Target, a DUF952 domain-containing protein from Actinomycetes: MSDPILHLTQRYQWDAARAQGVYEISTRGRTLQQEGFIHCSTRTQLPRTAAAFYADLDDLVVLVVDPDRLAVPVRYEAAEPGGEEFPHVYGPIPVEAVVGVEPWR

Starting nanobody: QVQLQESGGGLVQPGGSLRLSCAASGRTDGTYGTSWFRQAPGKEREFVAVASRSGRTTFYADSVQGRFTVSRDDAKNTVYLQMNSLKPEDTAVYYCAIGDKPGPPGTYSYWGQGTQVTVSA

Computed backbone of the complex, before any changes:
Amino acid sequence: MSDPILHLTQRYQWDAARAQGVYEISTRGRTLQQEGFIHCSTRTQLPRTAAAFYADLDDLVVLVVDPDRLAVPVRYEAAEPGGEEFPHVYGPIPVEAVVGVEPWR
Amino acid sequence: QVQLQESGGGLVQPGGSLRLSCAASGRTDGTYGTSWFRQAPGKEREFVAVASRSGRTTFYADSVQGRFTVSRDDAKNTVYLQMNSLKPEDTAVYYCAIGDKPGPPGTYSYWGQGTQVTVSA
Repeated sequence: MSDPILHLTQRYQWDAARAQGVYEISTRGRTLQQEGFIHCSTRTQLPRTAAAFYADLDDLVVLVVDPDRLAVPVRYEAAEPGGEEFPHVYGPIPVEAVVGVEPWR
Repeated sequence: QVQLQESGGGLVQPGGSLRLSCAASGRTDGTYGTSWFRQAPGKEREFVAVASRSGRTTFYADSVQGRFTVSRDDAKNTVYLQMNSLKPEDTAVYYCAIGDKPGPPGTYSYWGQGTQVTVSA
């Protein structure tokens, strides 16, 4: 398995995806369709994203995604040239690609 | 819309302390946590620390963990970076940044102008 990529989300969003077979939320409050890709993190990147942008939310989970199970590209991209690169998934994540679900905190 | 003003930089000897301030003004409703970054000459900007909007959740880069503390004074709309046990490697321009939508560090909408910290060996 290639190194997994992580996606922080609210539990209810994951519950809905399990019922539908596919996960399509990019960040809190923004869909894949709105953003064009799903924002993800490496394990070392995740805590600062959580502190900066998710600290007001309870009941968060971390989706552990196996990139080898995706039918769409994963690109490591920065918001600006020379900036830190984050994994972006350019399409829906099938629930079968989620190989683990961890509680956040 | 949101303006950030850093202050508190200066020259300090190794082992010394400084406290940086990041004062926010303008329309701050709907903003998220405040992050500190630093950039030394010839190097890329690197993450230092973050405090959540409420100040209750924090996270630090490994290189500063245990030496730096980030905190928030909500009444003054100001975030502080307390820097203790300073080393020459901490010499840099320090910036604060705030985003108005969730995202990775490169999505910060507002940045201060920076404050110089120099730790002389």

The site centers on the target's helical residues P47, R48, A51, A52 and F53, flanked by loops and the strand residue F86. The nanobody's CDR2 and framework F47 cover the helix, while CDR1 and CDR3 meet around target F53. Numbering is sequential along each chain, and every change is in the nanobody. Structures and affinity changes alike come from computational prediction of each interface, not from measurement. Each mutant is built on and compared with the reference, the best design so far.

## Mutant 1: S52F and P102A

S52 in CDR2 grazes target A51 and A55, and P102 in CDR3 packs against target R28 and F53. The mutant is predicted to bind much more weakly. It finds no reliable pose; crowding by phenylalanine or a loosened CDR3 could be responsible.

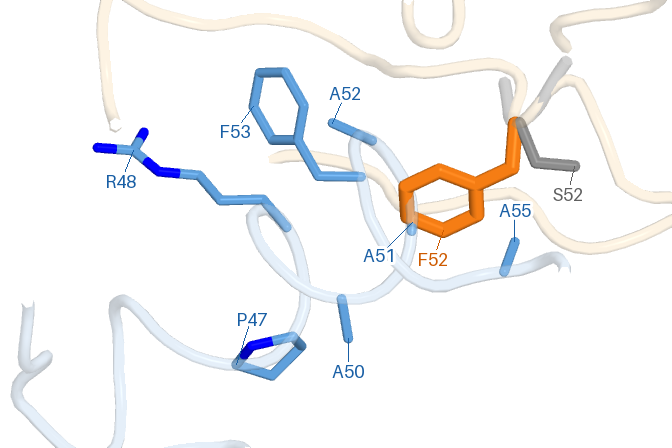
S52F overlaid on the earlier pose near target A51 and A55, with the old side chain gray, the new orange and the target blue. Each close-up shows one of several predicted models, with close polar atoms joined by dashes; only those that persist from model to model count as bonds in the text.

## Mutant 2: P102R and G103R

In CDR3, P102 rests on target R28 and F53, while G103 brushes F53. Predicted affinity increases, and both changes enter the reference. Neither arginine makes substantial contact. Instead, P104 trades target H39 for R30, and P105 gains target R28 and F53, suggesting that the benefit comes from repositioning the loop.

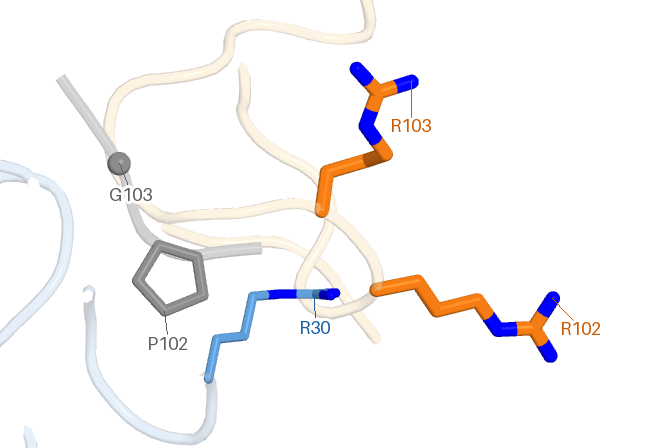
P102R and G103R near target R30, with the old binder overlaid on the new pose.

## Mutant 3: F59D

F59 in CDR2 lies against target P47 and R48. The mutant is predicted to bind more tightly and becomes the reference. Aspartate keeps both contacts and adds a hydrogen bond to the backbone of R48. Its negative charge may also suit the neighboring arginine.

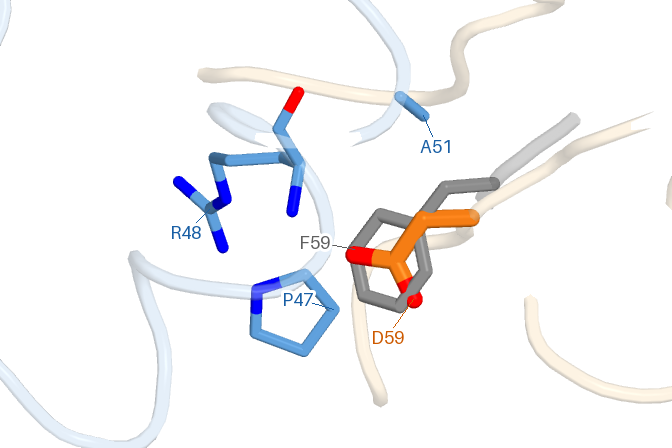
F59D beside target P47, R48 and A51.

## Mutant 4: D59F and P104I

D59 contacts target P47 and hydrogen-bonds to R48; P104 in CDR3 touches target R30 and E35. These changes are expected to reduce affinity. I104 leaves R30 for target T27, F37 and H39 while keeping E35, and T107 gains target A79. Phenylalanine forfeits the hydrogen bond, probably part of the cost.

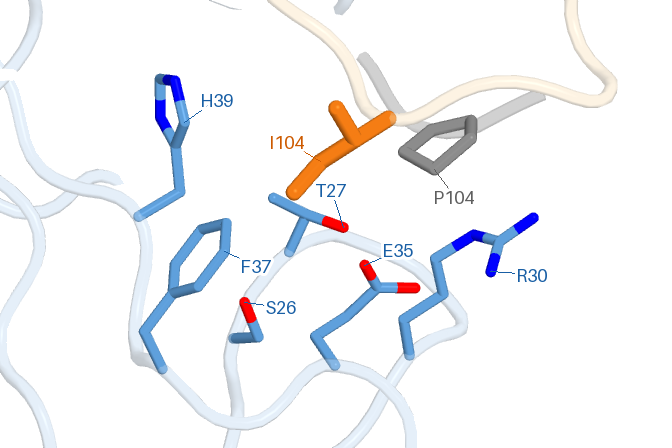
P104I among target T27, R30, E35, F37 and H39.

## Mutant 5: Y32N and D59Y

Y32 in CDR1 leans on target F53, and D59 bonds to the target's R48 backbone. Predicted affinity decreases sharply. N32 still touches F53, but Y59 lacks the hydrogen bond, and the CDR3 prolines lose target R28 and R30. These losses apparently outweigh a new salt bridge from K101 to target D56.

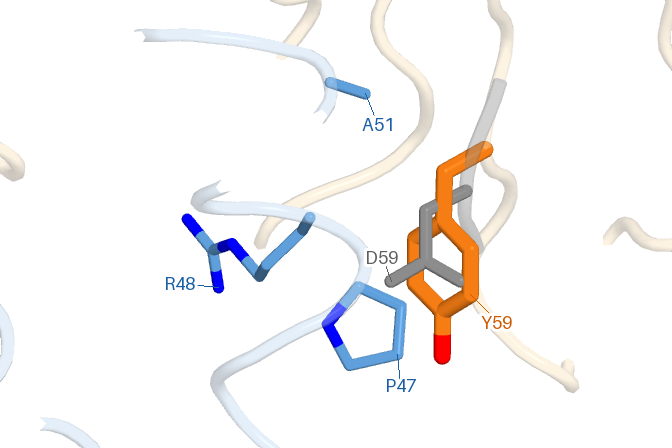
D59Y beside target P47, R48 and A51.

## Mutant 6: P104W and P105E

P104 touches target R30 and E35, while P105 nestles among target T27, R28, F53 and Y54. Much weaker binding is predicted. W104 packs broadly and hydrogen-bonds to E35, but E105 reaches only target T27 and H39. Losing the prolines' rigidity and the packing on aromatic F53 and Y54 is a plausible cause.

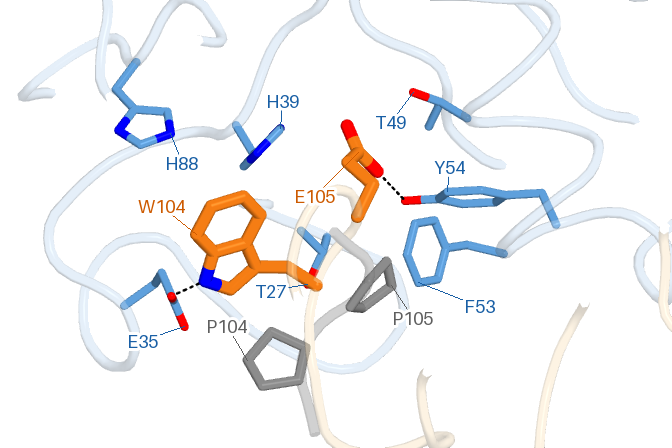
P104W and P105E near target T27, E35, H39, F53 and Y54.

## Mutant 7: G33S and R103Y

G33 in CDR1 forms a backbone-to-backbone hydrogen bond with target A52, and R103 skims target R30. The pair is expected to reduce affinity greatly. No dependable pose emerges, and this mutant alone cannot separate the two effects.

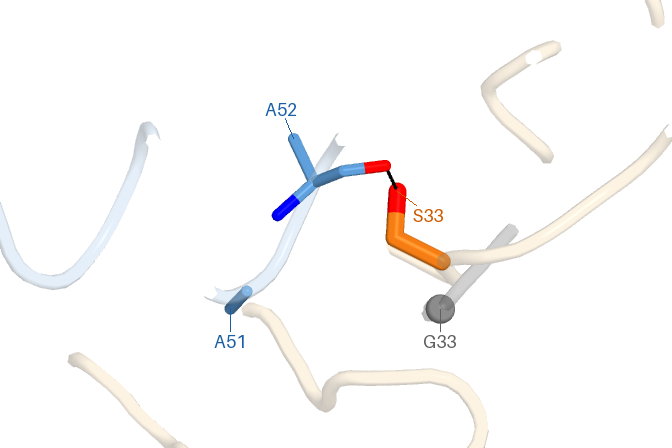
G33S beside target A51 and A52.

## Mutant 8: D59Q and R102K

D59 bonds to the target's R48 backbone, and R102 uses its own backbone to bond to target R30. The mutant is predicted to bind more weakly. Both hydrogen bonds disappear, as does packing between V50 and target R48. These seemingly mild substitutions may disturb the local geometry, and glutamine also removes the negative charge.

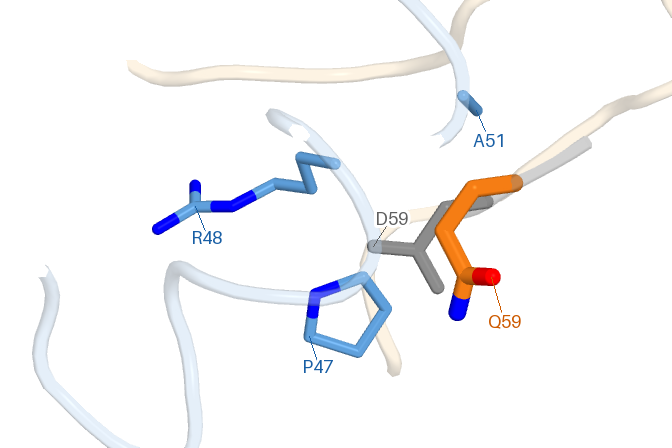
D59Q beside target P47, R48 and A51.

## Mutant 9: Y32S and G99P

Y32 packs against target F53, which G99 in CDR3 only brushes. Predicted affinity decreases. P99 gains target A52 and F53, and D59 forms a salt bridge with target R48. However, S32 leaves F53 and the P104–P105 pair loses target R28, R30 and Y54, which may cost more than the new contacts return.

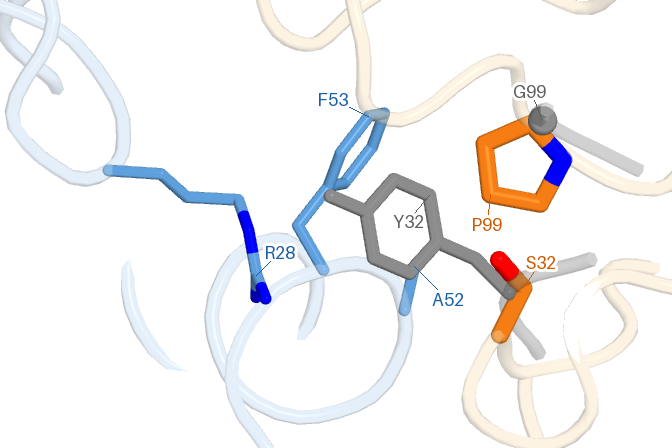
Y32S and G99P near target R28, A52 and F53.

## Mutant 10: R102Q and G106K

R102 makes a backbone hydrogen bond to target R30, while G106 in CDR3 grazes target F53 and A79. The changes are expected to enhance affinity, and both join the reference. Q102 has no stable partner, but K106 hydrogen-bonds to target S41 and the C40 backbone and packs against target T49 and F86. Y32 also regains target R28. Lysine's long stem and polar tip seem suited to this mixed surface, although its contribution is not isolated.

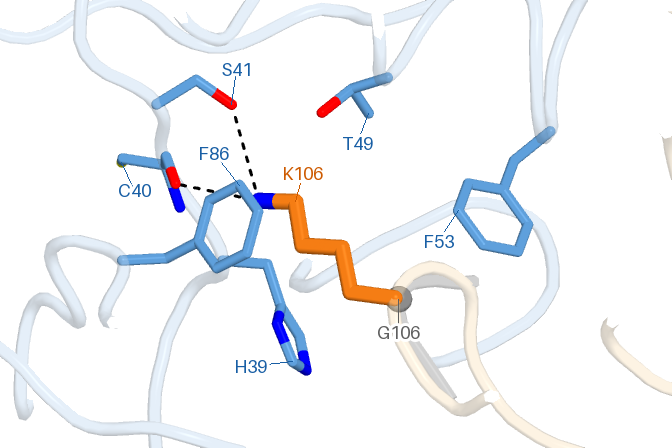
G106K among target C40, S41, T49 and F86.

## Mutant 11: P105K and K106S

P105 contacts target T27, R28, F53 and Y54; K106 reaches target C40, S41, T49 and F86. Predicted affinity decreases steeply. The model cannot place the nanobody with confidence, perhaps because serine is too short to replace lysine and the loop also loses a well-packed proline.

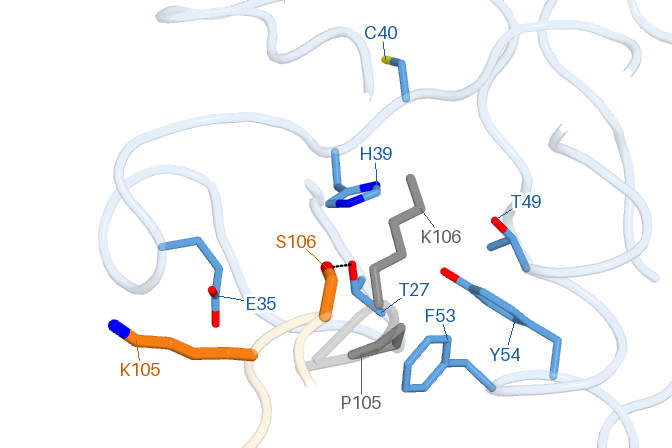
P105K and K106S near target T27, C40, T49, F53 and Y54.

## Mutant 12: G33S

G33, hydrogen-bonded through its backbone to target A52, now changes alone. Binding is predicted to be far weaker, with no convincing pose. This close approach probably leaves no room for a side chain, or needs glycine's backbone flexibility. G33S could therefore suffice to explain mutant 7.

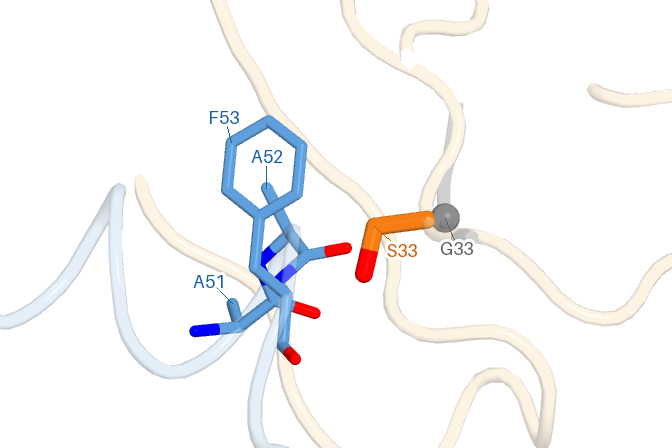
G33S overlaid on the earlier pose beside target A51, A52 and F53.

## Mutant 13: T107L and Y108H

In CDR3, T107 lightly touches target F53 and A79, and Y108 packs against F53. A large decrease in affinity is predicted. The pose becomes uncertain; histidine may cover F53 less well, or leucine may displace the loop.

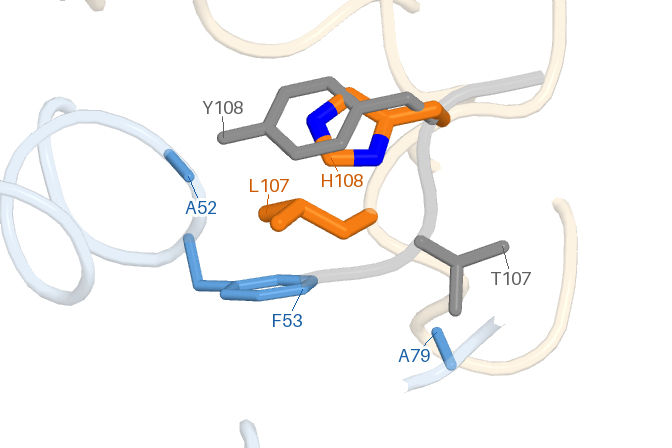
T107L and Y108H near target A52, F53 and A79.

## Mutant 14: D59V

D59 combines packing on target P47 and R48 with a hydrogen bond to the latter's backbone. Valine is expected to reduce affinity. It preserves the packing but loses the bond and the charge, suggesting, as F59D does, that nonpolar contact alone serves this position less well.

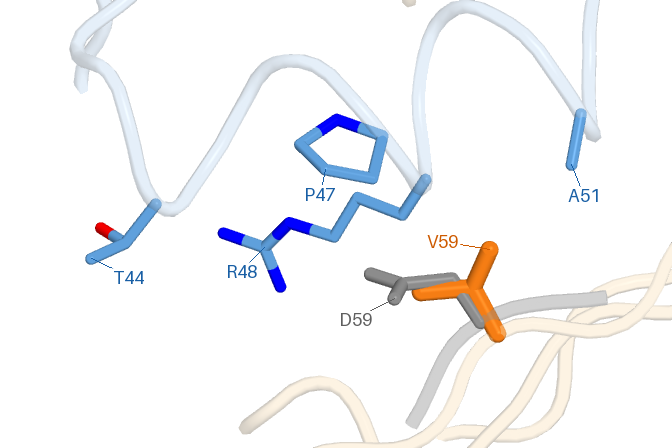
D59V near target T44, P47, R48 and A51.

## Mutant 15: A51R and T57V

In CDR2, the nanobody's A51 has no steady partner, while T57 touches the target's A51. The mutant is predicted to bind far more weakly. V57 adds target A55 and R51 makes no lasting contact, but G33 loses its hydrogen bond to target A52. The bulky arginine may distort the neighboring CDR1.

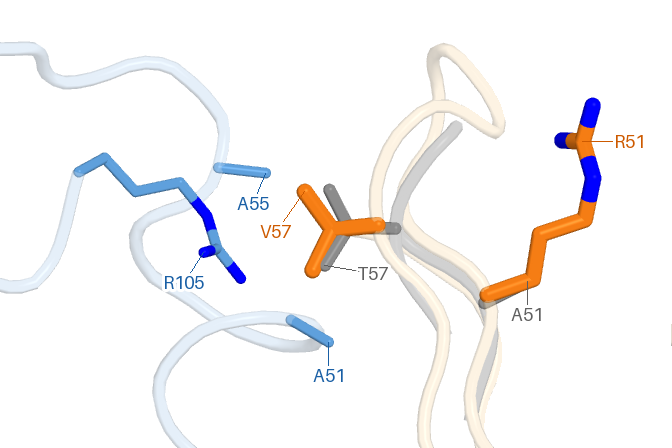
A51R and T57V near target A51, A55 and R105.

## Mutant 16: D59A and G99I

D59 holds target P47 and R48, and G99 just reaches target F53. Predicted affinity decreases greatly. No trustworthy pose remains; alanine cannot reproduce aspartate's hydrogen bond, and isoleucine may crowd the base of CDR3.

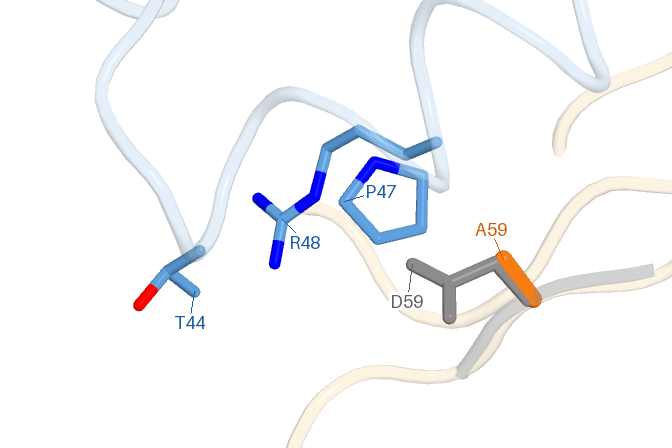
D59A overlaid on the earlier pose near target T44, P47 and R48.

## What the target favors

The best design is mutant 10, carrying F59D, P102Q, G103R and G106K: QVQLQESGGGLVQPGGSLRLSCAASGRTDGTYGTSWFRQAPGKEREFVAVASRSGRTTDYADSVQGRFTVSRDDAKNTVYLQMNSLKPEDTAVYYCAIGDKQRPPKTYSYWGQGTQVTVSA

It is predicted to bind much more tightly than the starting nanobody, with moderate confidence in the modelled interface.

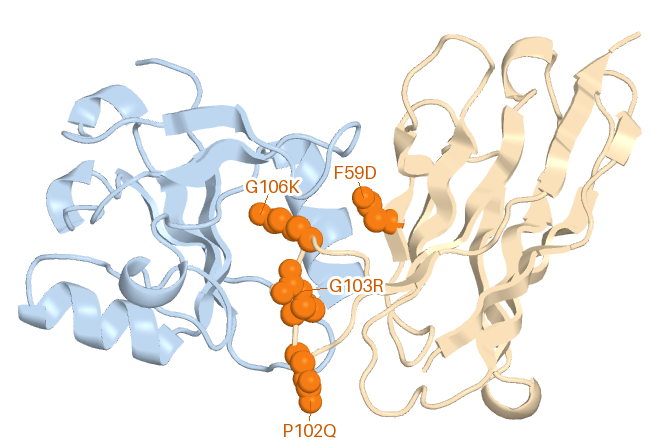
The final complex, with the target pale blue, the nanobody pale orange and changed side chains as orange spheres.

The clearest preferences in the predictions lie along the target's helix: glycine at nanobody position 33 against target A52, and aspartate at 59 beside target R48. F47, V50 and T57 supply surrounding packing, and framework R45 forms a salt bridge with target E80.

With less certainty, because they come from paired changes, the predictions favor aromatic Y32 and Y108 around target F53, prolines at 104 and 105 against target R30, R28 and Y54, and a long lysine at 106 reaching target C40 and S41. Positions 102 and 103 accept polar side chains and seem mainly to shape the loop.

The predictions discourage even a small side chain at 33, replacing D59, and possibly added bulk at nanobody positions 51, 52 and 99. New contacts bring no predicted gain in the mutants that also lose the G33 hydrogen bond or the packing around P105.